Q: The target is a putative integrase from Pseudomonadota: MTSLSEVNFKQNYQTHLKHLKLKGLQPKTVDAYSRAIRRFGEYFDHQLNDLSETQLLEYFSDLLETHSWSSVKLDLYGLKFFYIHVLHKLWLHLDLIKPPKPNACRTSSLLRKPSVCS

The starting binder is a nanobody: EVQLVESGGGVVQPGGSLRLSCAASGFTLRHYRMYWYRQAAGIERELIAYITPGGITKYVDSVKGRFTISRDNSENTMYLQMNSLRAEDTGLYYCARGERFGEYSSEKPEDIPHWGQGTLVTVSS

Modelled complex:
Amino acid sequence: MTSLSEVNFKQNYQTHLKHLKLKGLQPKTVDAYSRAIRRFGEYFDHQLNDLSETQLLEYFSDLLETHSWSSVKLDLYGLKFFYIHVLHKLWLHLDLIKPPKPNACRTSSLLRKPSVCS
Amino acid sequence: EVQLVESGGGVVQPGGSLRLSCAASGFTLRHYRMYWYRQAAGIERELIAYITPGGITKYVDSVKGRFTISRDNSENTMYLQMNSLRAEDTGLYYCARGERFGEYSSEKPEDIPHWGQGTLVTVSS
Repeated sequence: MTSLSEVNFKQNYQTHLKHLKLKGLQPKTVDAYSRAIRRFGEYFDHQLNDLSETQLLEYFSDLLETHSWSSVKLDLYGLKFFYIHVLHKLWLHLDLIKPPKPNACRTSSLLRKPSVCS
Repeated sequence: EVQLVESGGGVVQPGGSLRLSCAASGFTLRHYRMYWYRQAAGIERELIAYITPGGITKYVDSVKGRFTISRDNSENTMYLQMNSLRAEDTGLYYCARGERFGEYSSEKPEDIPHWGQGTLVTVSS
């Protein structure tokens, strides 16, 4: 039997898709942002309204165990889009380690050891 | 090989408590939706509780406030704390593994591929 949370999620997910189409994003970006919301839905049993910063950190930590930084970044952007345009909520900030730039040395924070540069 | 082994069943008086364990091997428990089902004699298995990879728990109305599902990821084990037990709680209790996070998990027993053997709980005076 479908829960109230699942009904609300399906409505919000359809609204998400409508906003993505209206932004004129590339089909690959639309697909990625759509997958991000489905993944979050299954992880949190469709209860996406009041997630804490700790819950979001746990999600992205688990995602990094099995996915690339590119996939994590896409999930982050897809969730940000969803929070802003569908939930109309303040996006929670997370400190994520950015991928190293090809010609720059930077110490990555939470998810990598510092790198050494010339 | 995926294995689920339940333990902790037994005979208890009404109002008593039991804690069931579901030891998992062959997979990382925290990455999967995990279920507790029970089966009384002559009845199909019924879902009683689940926990998602994100730690969200849900219960059917008949056990809300009496049962608590939890997990210990360092032991790769899920638990069901059962308090205020009643005669109608008597049955065979199974743990089951749903899908990895990011994948849809059905609640229908016929769609669930991995089950434990069950542990018997008997509530009688």

How does it sit on the target?

A: All structures and outcomes here are computed predictions, with no binding measurements behind them. Numbering runs sequentially along each chain, not by an antibody scheme.

In the binder's CDR1, Arg30 forms salt bridges with target Glu58 and Asp62, and Arg33 with target Glu42 and Asp45. CDR2 covers target Tyr43, Phe44 and Asp45, while Phe101 of CDR3 rests against the target's helices.

Q: What does the binder replacement p.Pro53Gly do?

A: Pro53, in CDR2, lies against target Tyr43. The variant ranks about level with the starting design, which stays as the template, the best design so far. Glycine keeps little of that contact, while binder Glu107 gains a hydrogen bond to the backbone of target Met1.

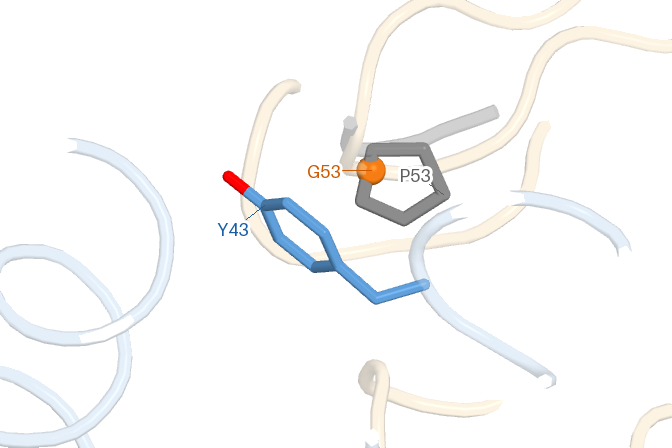
The p.Pro53Gly replacement beside target Tyr43, with the old side chain gray, the new orange and target residues blue. Only one of the repeated predictions is pictured each time, with dashes for its possible hydrogen bonds; a bond that most other predictions lack is treated as absent in the text.

Q: And p.Lys58Arg?

A: Lys58, in CDR2, forms a salt bridge with target Asp45. Predicted binding is essentially unchanged, so lysine stays. Arginine preserves the bridge and reaches target Met1 and Ser3, suggesting that either positive side chain serves.

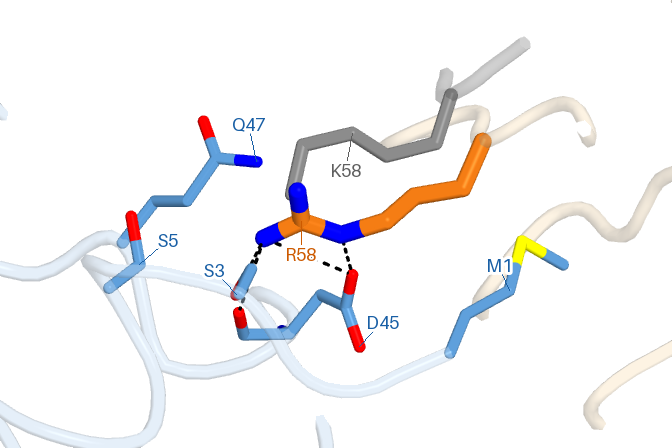
The p.Lys58Arg replacement with target Met1, Ser3 and Asp45.

Q: What about p.Glu103Phe in CDR3?

A: Glu103 only grazes target Glu42. There is no clear predicted gain or loss, and the template stands. Phenylalanine is similarly remote, apparently finding no surface for its ring.

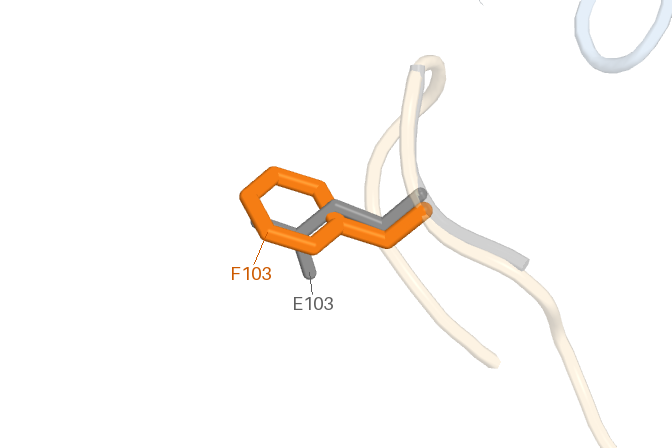
The binder's p.Glu103Phe replacement.

Q: How does p.Thr52Asn fare?

A: Thr52, in CDR2, hydrogen-bonds to the backbone of target Tyr43 and touches Asp45. The variant is predicted to bind worse and is dropped. Asparagine bonds to the backbone of target Glu42 instead, and binder Arg33 loses both its hydrogen bond and its salt bridge to that residue. The amide may compete with Arg33.

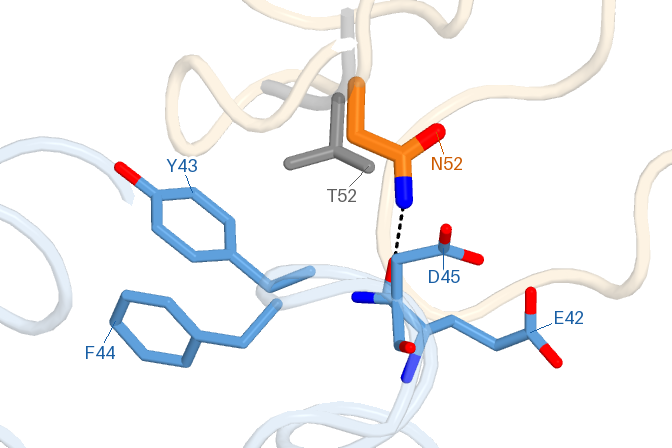
The p.Thr52Asn replacement with target Glu42 through Asp45.

Q: What happens with p.Tyr104Glu?

A: Tyr104, in CDR3, hardly reaches target Glu42. The variant performs much like the template in silico and is not kept. Glutamate makes equally little contact, which may be why its charge is tolerated near another acid.

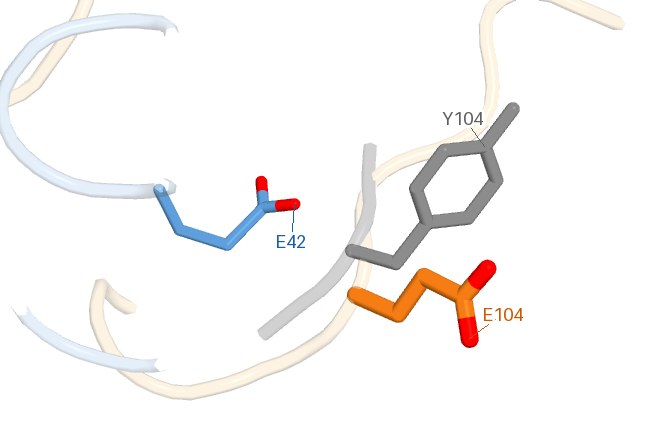
The p.Tyr104Glu replacement near target Glu42.

Q: And p.Pro53Phe?

A: This is the proline resting on target Tyr43. The predicted loss is large, and proline stays. The complex cannot be modelled with confidence, so the new contacts are unknown. Since glycine is tolerated, the position probably lacks room for a bulky ring.

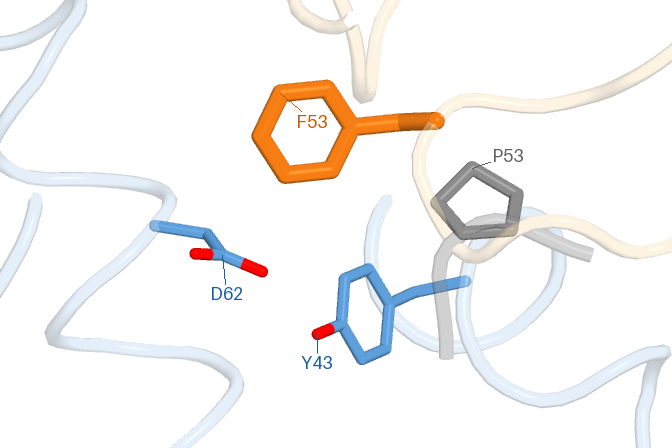
The p.Pro53Phe replacement with target Tyr43 and Asp62.

Q: What does p.Thr52Val do?

A: It removes the threonine hydroxyl at the position that hydrogen-bonds to the backbone of target Tyr43. The variant is predicted to bind better and becomes the template. Valine nestles against target Phe44 and Asp45. Binder Arg33 loses its hydrogen bond to the backbone of target Glu42 but keeps the salt bridge. Valine resembles threonine in shape, so this spot seems to prefer compact nonpolar packing to the hydrogen bonds of threonine or asparagine.

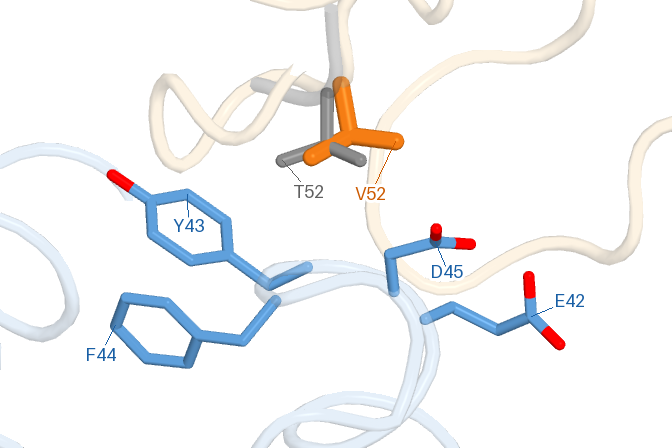
The p.Thr52Val replacement with target Glu42 through Asp45.

Q: How does p.Lys58Arg behave with Val52 in place?

A: Lys58 still pairs with target Asp45. Again the ranking hardly moves, and lysine remains. Arginine keeps the pairing, hydrogen-bonds to target Ser3 and touches Gln47, without evident benefit.

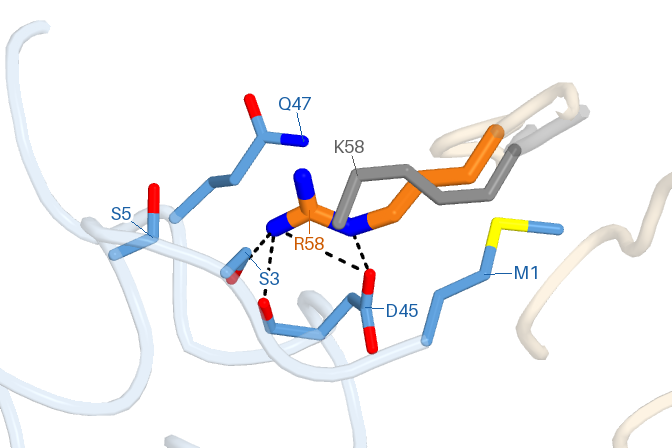
The p.Lys58Arg replacement with target Ser3, Asp45 and Gln47.

Q: What about p.Ser105Met?

A: Ser105, in CDR3, just brushes target Glu42. The variant underperforms in silico and is set aside. Methionine presses against that glutamate, and a greasy chain is probably a poor neighbor for a charge that favors water or polar partners.

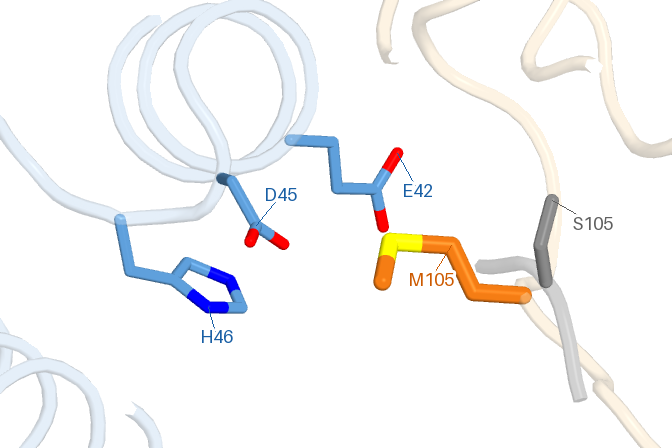
The p.Ser105Met replacement with target Glu42, Asp45 and His46.

Q: And p.Ile56Val?

A: Ile56, in CDR2, contacts target Phe44, Asp45 and Gln47. The variant ranks alongside the template, which is retained. The shorter valine lets go of Phe44 while holding the others, so that contact looks dispensable.

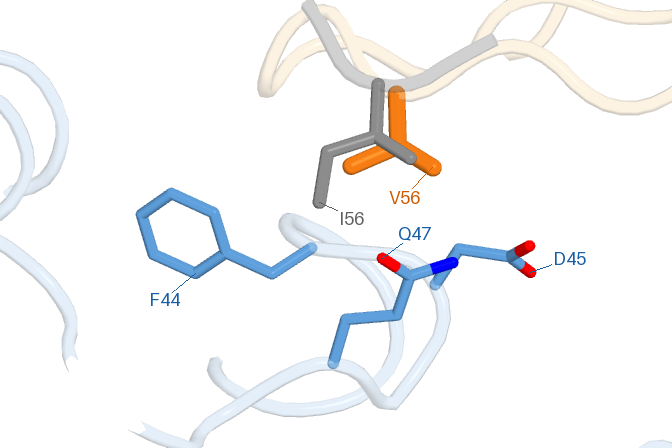
The p.Ile56Val replacement with target Phe44, Asp45 and Gln47.

Q: What comes of p.Glu103Asn?

A: Glu103 still scarcely meets target Glu42. Predicted binding stays about the same, and so glutamate remains. Asparagine is just as detached, suggesting that the position contributes little in this template.

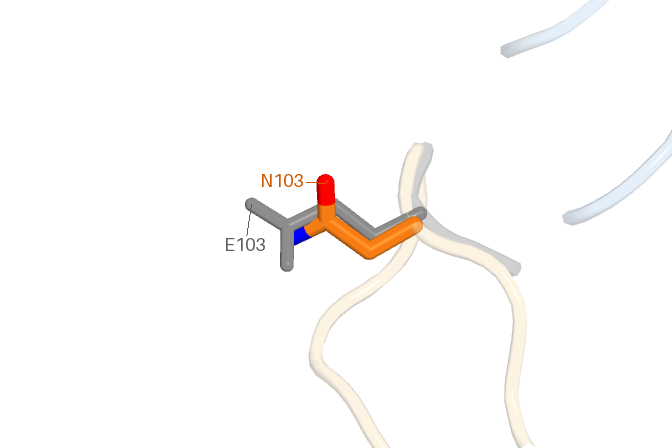
The binder's p.Glu103Asn replacement.

Q: How does p.Phe101Trp compare?

A: Phe101 sits among target Arg39, Tyr43, Asp62 and Leu63. The replacement is predicted to weaken binding and is not adopted. Tryptophan also reaches target Tyr59 and His67, but binder His31 loses its hydrogen bond and packing with target Glu65. The larger ring may shift the neighboring CDR1.

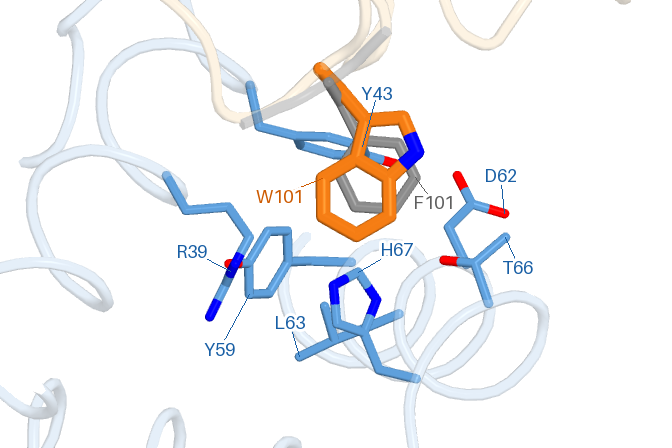
The p.Phe101Trp replacement among target Arg39, Tyr43, Tyr59, Asp62, Leu63 and His67.

Q: What about p.Gly102Ala?

A: Gly102, in CDR3, has only faint contact with target Arg39 and Glu42. The variant ranks higher and becomes the template, carrying Val52 along. Alanine itself merely skims target Arg38, Arg39 and Glu42. Elsewhere, binder Arg33 regains its hydrogen bond to the backbone of target Glu42, and binder Val52 meets target Tyr43, although binder Arg30 and His31 lose some polar contacts. Alanine's own contacts do not explain the result; it may steady the loop by restricting backbone freedom.

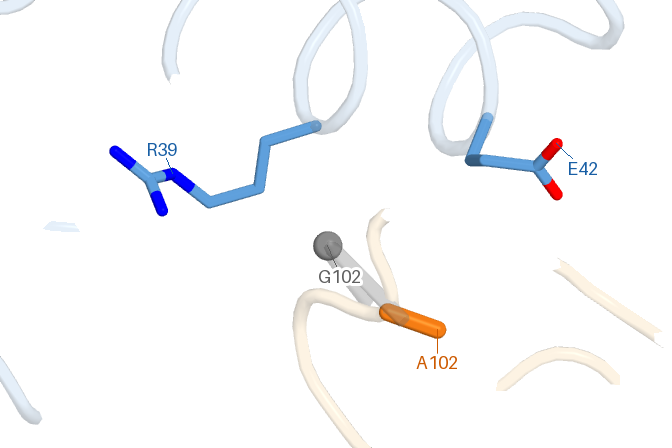
The p.Gly102Ala replacement near target Arg39 and Glu42.

Q: And p.Tyr50Leu?

A: Tyr50, in CDR2, lies against target Met1 and Asp45 and hydrogen-bonds to the latter. The result is a predicted loss, so tyrosine stays. Leucine touches only Met1, and the missing ring and hydroxyl at Asp45 are the likely cost.

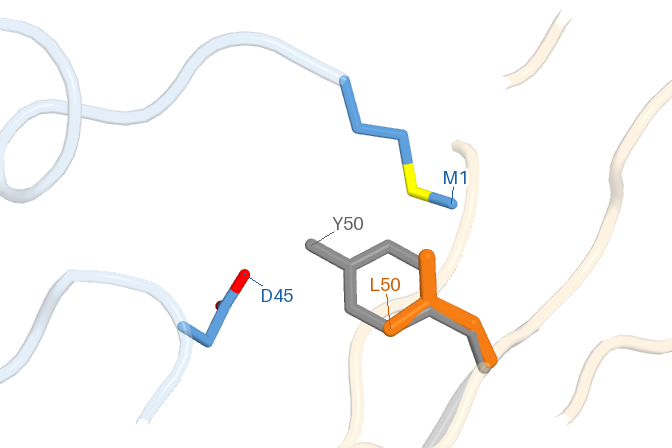
The p.Tyr50Leu replacement with target Met1 and Asp45.

Q: What does p.Glu103Pro do?

A: In the current template, Glu103 forms salt bridges with target Arg35, Arg38 and Arg39. The variant ranks lower and is discarded. Proline retains only packing against Arg38. Phenylalanine and asparagine are tolerated in templates where this position is barely engaged, so the loss may reflect the broken salt bridges, proline's constraint on the backbone, or both.

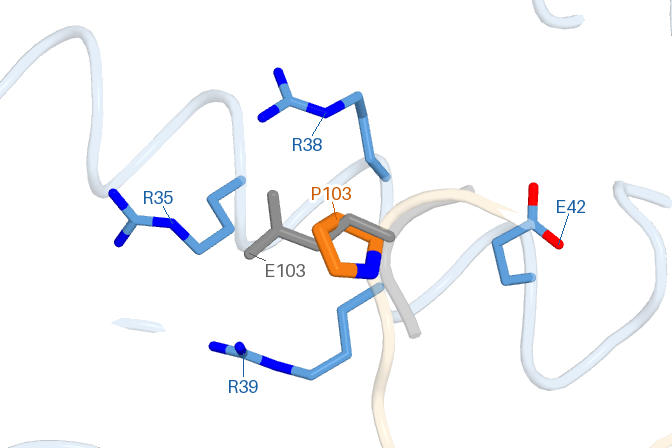
The p.Glu103Pro replacement with target Arg35, Arg38, Arg39 and Glu42.

Q: Which design is best overall?

A: The one combining p.Thr52Val and p.Gly102Ala, which is predicted to bind far better than the start and has a confidently modelled interface.

Its sequence is: EVQLVESGGGVVQPGGSLRLSCAASGFTLRHYRMYWYRQAAGIERELIAYIVPGGITKYVDSVKGRFTISRDNSENTMYLQMNSLRAEDTGLYYCARGERFAEYSSEKPEDIPHWGQGTLVTVSS

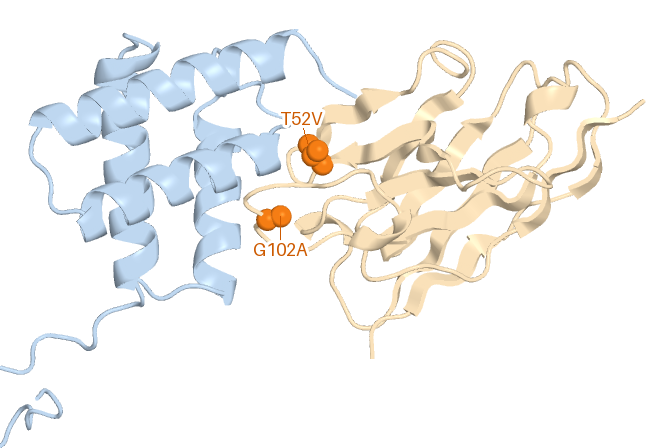
The final complex, with the target pale blue, the binder pale orange and the side chains of binder Val52 and Ala102 as orange spheres.

Q: What does this target want from a binder?

A: The predictions favor polar partners for its acidic residues: binder Arg33, Tyr50 and a positive side chain at 58 around target Asp45, and binder Arg30 and Arg100 facing target Glu58, Asp62 and Glu65. Over target Tyr43 and Phe44, they favor a compact CDR2, with nonpolar valine at 52, a small residue at 53 and isoleucine or valine at 56. In CDR3, they favor phenylalanine at 101 against the helices, alanine at 102 and, in that setting, glutamate at 103 toward the target's arginines.

They disfavor extra bulk at binder positions 53 and 101, asparagine at 52, leucine at 50, methionine at 105 and proline at 103. Touching more of the target does not by itself improve predicted binding.